Student: What surface does the binder cover on this WG repeat-containing protein from Advenella mimigardefordensis?

The target sequence is: MNNFKSIVALTLLLSVAHPVWAKSDGGDGPRLVRDNEGWVYVDRDNRPVLRPYIFDNGPDYFEEGLARFVENGKMGFHDKALNIIIPAKYDFVYPFENGIASAGTRCRTQKHGEHSSVFCEKWENVHKPKESGRPG

The starting minibinder, of 84 residues, is: GRRYLKPYVPEIFRRVVPRIEDVEDEEERMEIIDETIEEFAREKGLEGLSSNDREYLFQLIQWKLHRYKLGNPDESLQEILARP

Folding the sequences together gives this model.
Amino acid sequence: MNNFKSIVALTLLLSVAHPVWAKSDGGDGPRLVRDNEGWVYVDRDNRPVLRPYIFDNGPDYFEEGLARFVENGKMGFHDKALNIIIPAKYDFVYPFENGIASAGTRCRTQKHGEHSSVFCEKWENVHKPKESGRPG
Amino acid sequence: GRRYLKPYVPEIFRRVVPRIEDVEDEEERMEIIDETIEEFAREKGLEGLSSNDREYLFQLIQWKLHRYKLGNPDESLQEILARP
């Protein structure tokens, strides 16, 4: 008898479609807000800083201290302080694992039912930059 | 988010790799991945996974599979699966 249902109800935390303007919740640091184009990090003056790559219906997860972002249709990586670590020059990037990320050029998206996959003409390995000698 | 599903990815991936090893058609490979996720969900009593839950798992499997394909093509499956 194997009627184990380990269904964990996922709480939909944010299904709100309306723009939300961040106000001083974390002091002077960058804030994640929603504007007419989607999620965006803004500075204290509400100026856009960068747009995270959207994964799992929200801003990308940090993997090894880096998360993906999009700028002018290209992808790169930023750190938790929103410093750009890998410039936005690739058509698609996978997250970092063991210090390496795969970066694609001339990519297309192919749909299969509810899923999509990215196919690129060229892939290369991107290594995390050395951190020594950098401001903090 | 769906990050709580991430711990299932290694076992799903372990099941996927031998099923797609000799499959060159990308559409067929995607079907096999999707079938494997569904089979795993039934076996573990996770039949209530939403389409978004399955998409999350699918994308993480695609990420691992891509890393596997960029590895040394002469490496055995066991050598690749032993990597952290």

Tutor: It covers target loops bearing Phe55, Asp56, Glu63, Tyr94 and Glu97, and neighbouring strands bearing His112, His115 and Trp123. The binder's third helix supplies most contacts, helped by its second helix and N-terminal end. All structures and binding effects here are computed, not measured.

Student: Binder His66, in the third helix, rests against target Tyr94, Ser102 and Trp123 and hydrogen-bonds to Ser102. Tighter or looser binding after H66F?

Tutor: Much looser, in the prediction. Phenylalanine keeps the packing but cannot make the hydrogen bond, so this site probably needs a polar ring.

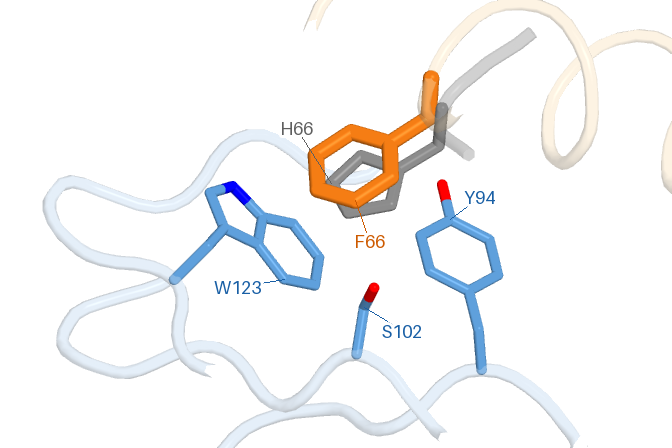
H66F beside target Tyr94, Ser102 and Trp123, with the old side chain gray, the new one orange and target residues blue. Each close-up shows one of several predicted models, with close polar atoms joined by dashes; a bond that most other predictions lack is treated as absent in the text.

Student: Binder Arg54 grazes target Glu114 and His115, while binder Glu55 packs and hydrogen-bonds with His115. Verdict on R54V with E55Y?

Tutor: Predicted detrimental. Both new residues lie against His115, and the tyrosine hydrogen-bonds to target Ser116 instead. Losing the carboxylate's bond to His115 may matter, but neither replacement is isolated.

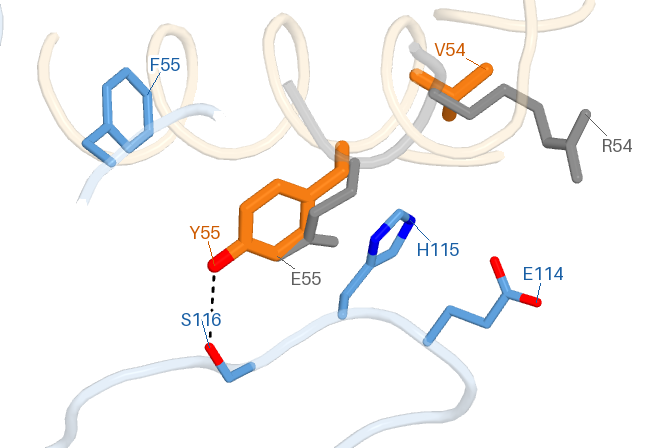
R54V and E55Y near target Glu114, His115 and Ser116.

Student: In the second helix, Glu26 touches target Phe119, and Met30 touches target Gln110 and His112. Does binding survive E26A with M30V?

Tutor: Yes, intact, as modelled. Alanine has no lasting contact, valine keeps only His112, and binder His66 loses its Ser102 bond. That cautions against blaming this bond alone for the H66F result.

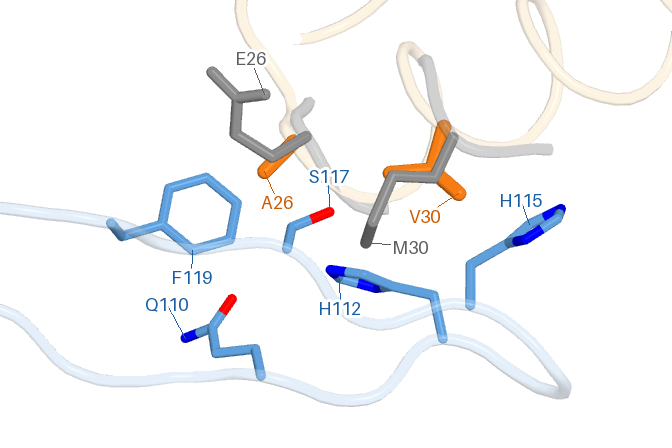
E26A and M30V near target Gln110, His112 and Phe119.

Student: Binder Phe58 leans on target His115, and binder Arg67 hydrogen-bonds to the backbone of target Glu97. Gain, loss or no change from F58I with R67E?

Tutor: A predicted loss. Isoleucine still meets His115, though binder Asp34 stops packing there. Glu67 gives up the backbone bond and puts negative charge near Glu97, a plausible cause, although F58I may contribute.

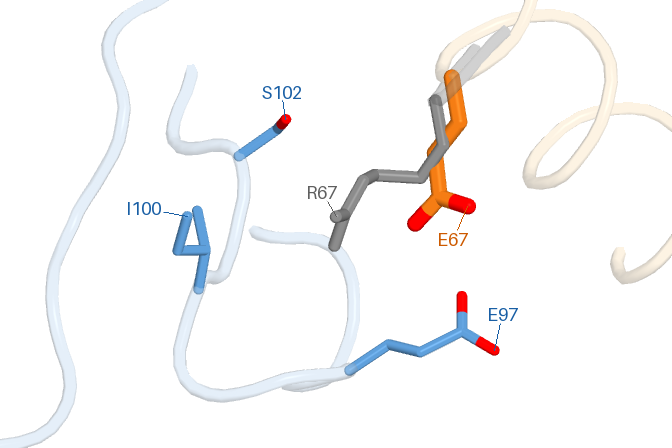
R67E near target Glu97, Ile100 and Ser102.

Student: Binder Trp63 covers target Glu63, Tyr94 and Pro95. Is a mutant combining W63F with E55T, at the His115 contact, going to bind worse?

Tutor: Yes, worse, by prediction. Phenylalanine keeps Tyr94 and Pro95 but not Glu63; threonine bonds to His115 without packing against it. Either reduced contact could be responsible.

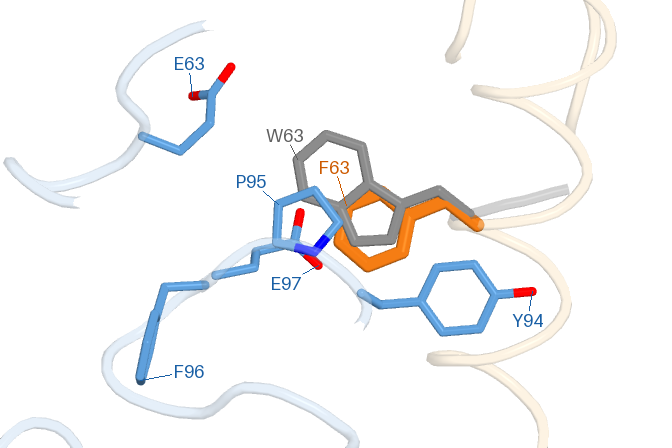
W63F near target Glu63, Tyr94 and Pro95.

Student: Back to the binder residues facing target Phe119, Gln110 and His112: what happens with E26Q and M30F?

Tutor: Predicted binding is roughly unchanged. Gln26 finds no stable partner, Phe30 touches His112, and the binder shifts, losing its Gln62 bond to target Ser117. Both positions seem tolerant.

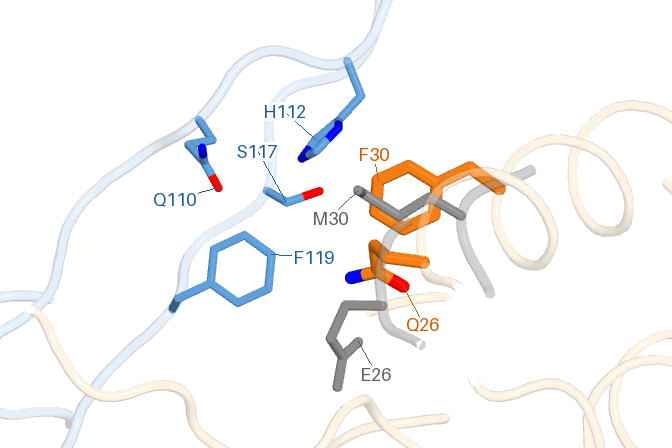
E26Q and M30F near target Gln110, His112 and Phe119.

Student: Binder Phe58 and Trp63 sit on target His115 and the Tyr94 patch, respectively. Tighter or looser after F58T with W63L?

Tutor: Looser, as computed. Threonine still touches His115, but leucine retains only Tyr94. The binder moves and sheds packing on target Asp56, Tyr61 and His115. Shrinking both side chains probably leaves it less well seated.

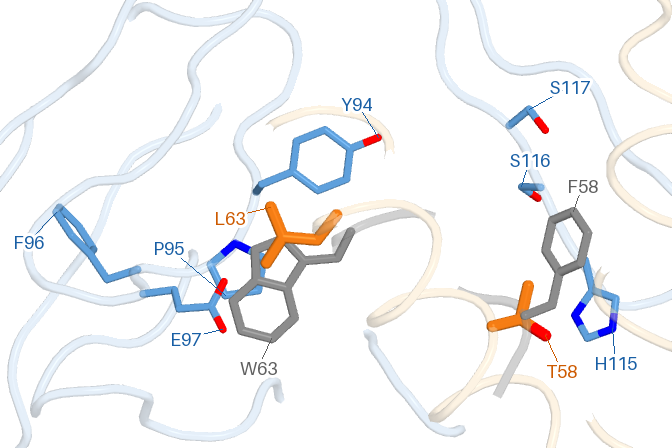
F58T and W63L near target Tyr94, Pro95 and His115.

Student: Binder Lys64 forms a salt bridge with target Glu97, and Arg54 only brushes the His115 region. Verdict on R54P with K64Y?

Tutor: Predicted neutral. Proline packs against His115, while tyrosine hardly reaches Glu97. That salt bridge goes, as does binder Arg2's with target Asp56, so both may be dispensable, unless the proline compensates.

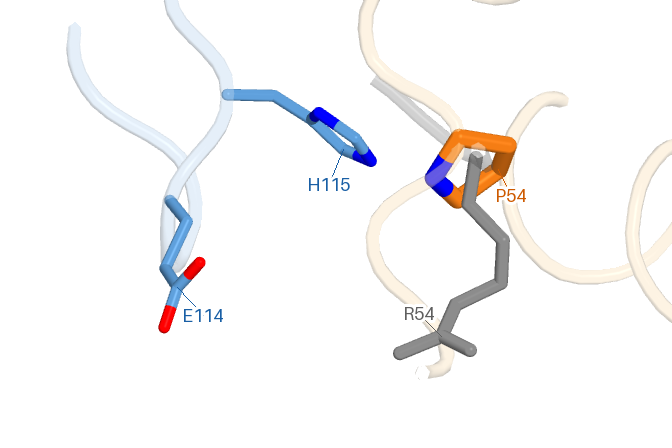
R54P near target Glu114 and His115.

Student: Does binding survive R54W alone, at that same light contact?

Tutor: No, it is predicted to weaken. Tryptophan only skims target His115, and binder Asp34 loses its packing there. The bulky ring may disturb the neighbourhood while adding little.

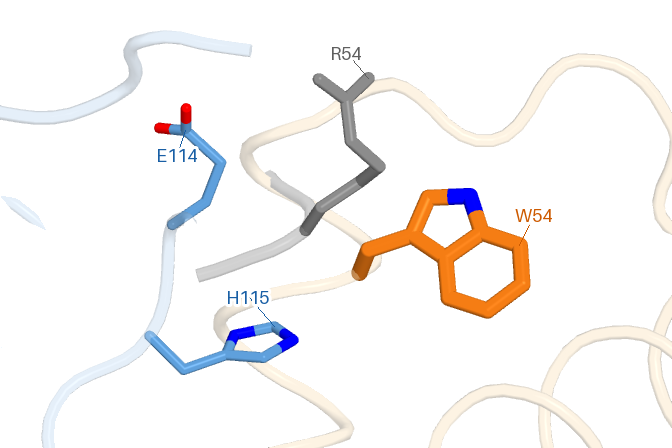
R54W near target Glu114 and His115.

Student: Binder Asn52, in the third helix, just brushes target Asn57. Gain, loss or no change from N52L?

Tutor: No predicted change. Leucine's contact is equally faint, so it presumably buries little surface.

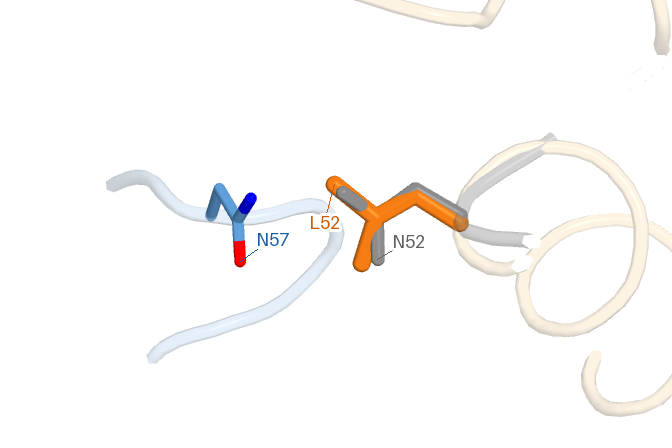
N52L near target Asn57.

Student: Is the W63R mutant, replacing the ring on target Glu63, Tyr94 and Pro95, going to bind worse?

Tutor: No, about equally, in the model. Arginine packs on Tyr94 and Pro95, though the binder's Lys64 salt bridge disappears. Its long chain and flat tip may stand in for the ring.

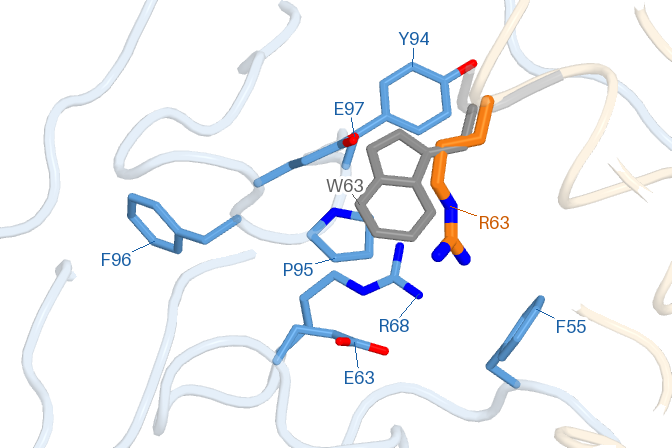
W63R near target Glu63, Tyr94, Pro95 and Glu97.

Student: Binder Lys6, in the first helix, pairs with target Glu63. What happens if K6R accompanies W63F at the Tyr94 patch?

Tutor: Nothing really, by prediction. Arginine keeps the salt bridge, and phenylalanine meets target Tyr94, Pro95 and Glu97, while the Lys64 bridge goes. This hints that E55T caused the earlier loss, although K6R could mask a cost.

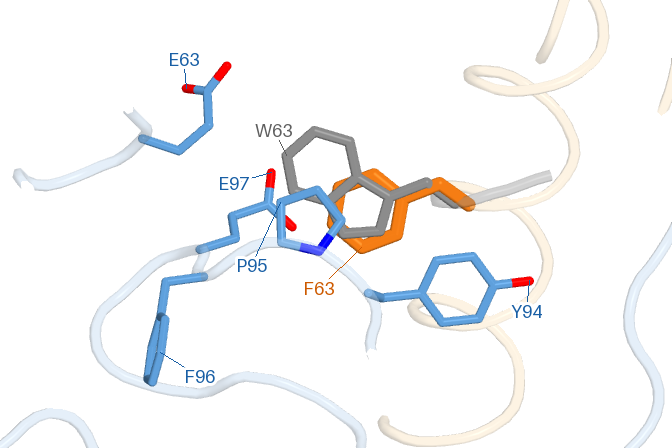
W63F near target Tyr94, Pro95 and Glu97.

Student: Pro84, the binder's C-terminal residue, has no lasting target contact. Tighter or looser after P84Y?

Tutor: Neither, really, as modelled. Tyrosine also finds no partner, probably being too far away.

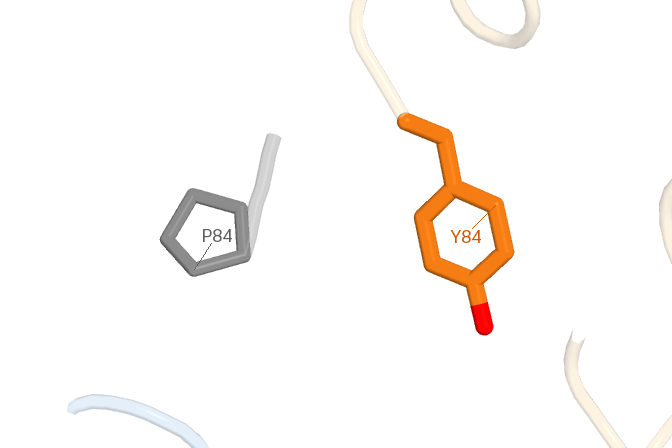
P84Y, with the old binder overlaid on the new pose and no target residue near enough to draw.

Student: Binder Leu60, in the third helix, sits against target Phe55. Verdict on L60Y?

Tutor: Predicted detrimental. Tyrosine keeps Phe55 and even adds a hydrogen bond to target Glu63, so the contacts don't explain the loss. Perhaps the larger, more polar side chain fits less comfortably.

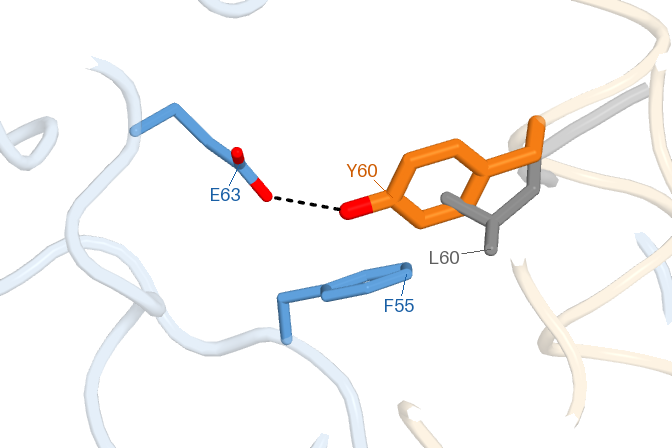
L60Y near target Phe55 and Glu63.

Student: Binder Asn72, in the loop after the third helix, touches nothing consistently. Does binding survive N72L?

Tutor: Yes, and it is predicted to improve. Leucine packs against target Ile100, probably burying hydrophobic surface that asparagine leaves unused. This becomes the best design so far, and we carry N72L forward.

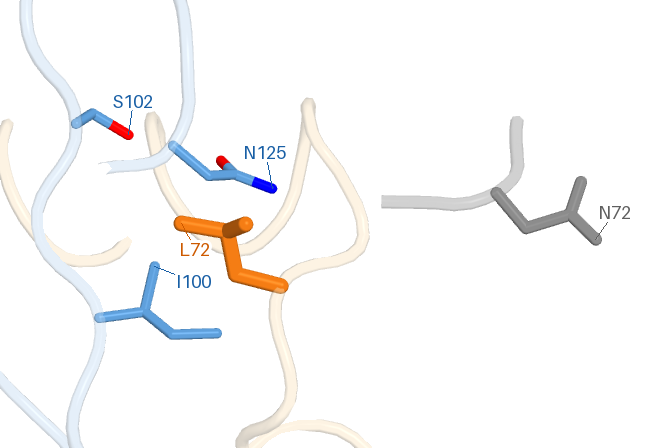
N72L near target Ile100, Ser102 and Asn125, with the old binder overlaid on the new pose.

Student: Binder Gly1 grazes target Asp56 and Tyr61, as Asn52 does target Asn57. Gain, loss or no change from G1N with N52R?

Tutor: No predicted change from the best design so far. Asn1 only skims Tyr61. Arg52 packs on Asn57, but this contact appears to be worth little.

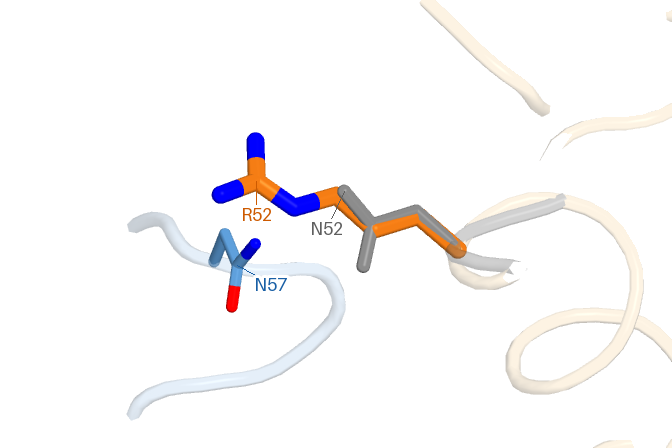
N52R, from the mutant with G1N, near target Asn57.

Student: At those same light contacts, is G1D with N52R going to bind worse?

Tutor: No, about equally, as computed. Asp1 skims target Tyr61 and Arg52 again meets Asn57. Binder Arg2's backbone bond to target Asp56 and the Lys64 bridge vanish, suggesting some slack in these contacts.

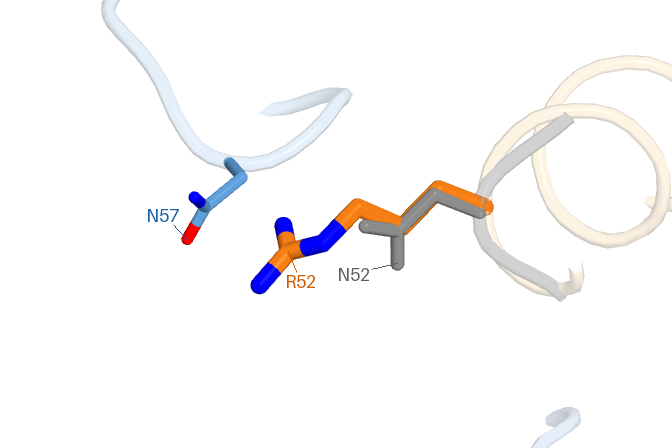
N52R, from the mutant with G1D, near target Asn57.

Student: In the best design so far, Glu27 on the second helix hardly reaches target Gln110 and His112, while Glu55 packs and bonds with target His115. What happens with E27I and E55D?

Tutor: Predicted binding improves. Isoleucine packs on Gln110 and His112, and aspartate keeps both interactions with His115. Binder Met30 gains target Ser116, while the Lys64 bridge goes. Added nonpolar packing or the shorter acid could explain it; neither is isolated. We carry both forward.

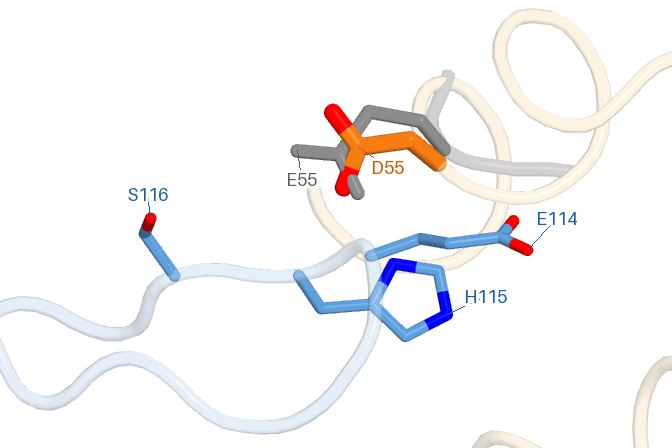
E55D near target Glu114, His115 and Ser116.

Student: Binder Asn52 still only brushes target Asn57. Tighter or looser after N52D?

Tutor: Neither, by prediction. Aspartate hydrogen-bonds to Asn57, but that bond may merely replace one to water. Asn52 stays.

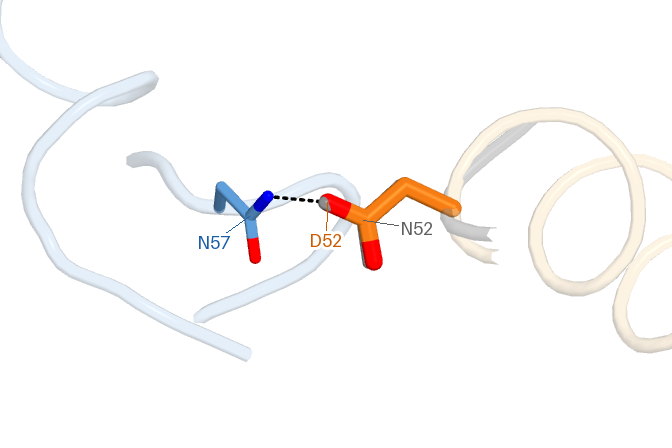
N52D near target Asn57.

Student: Which design is best overall?

Tutor: The one carrying N72L, E27I and E55D. Its predicted binding is far better than the starting design's, and its interface is confidently modelled.

Its sequence is: GRRYLKPYVPEIFRRVVPRIEDVEDEIERMEIIDETIEEFAREKGLEGLSSNDRDYLFQLIQWKLHRYKLGLPDESLQEILARP

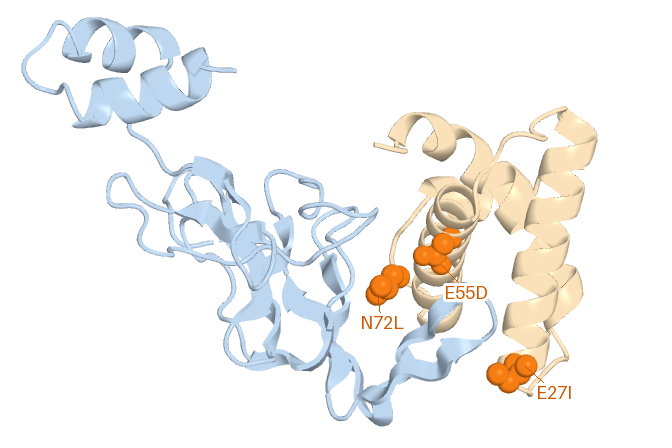
The final complex, with the target pale blue, the binder pale orange and side chains differing from the start as orange spheres.

Student: So what does this target want from a binder?

Tutor: The predictions favor a helix holding His66 against target Tyr94, Ser102 and Trp123, Leu60 against target Phe55, and a large side chain at 63 covering target Tyr94 and Pro95. A loop leucine at 72 adds packing on target Ile100.

From paired replacements, and so less certainly, they favor isoleucine at 27 against target His112, an acid at 55 and phenylalanine at 58 around target His115, and arginine at 67 beside target Glu97. Binder positions 1, 26, 30, 52, 64 and 84 look tolerant.

They disfavor phenylalanine at 66, tyrosine at 60, tryptophan at 54 and probably an acid at 67 or shrinking 58 and 63 together. An extra hydrogen bond alone does not assure better predicted binding.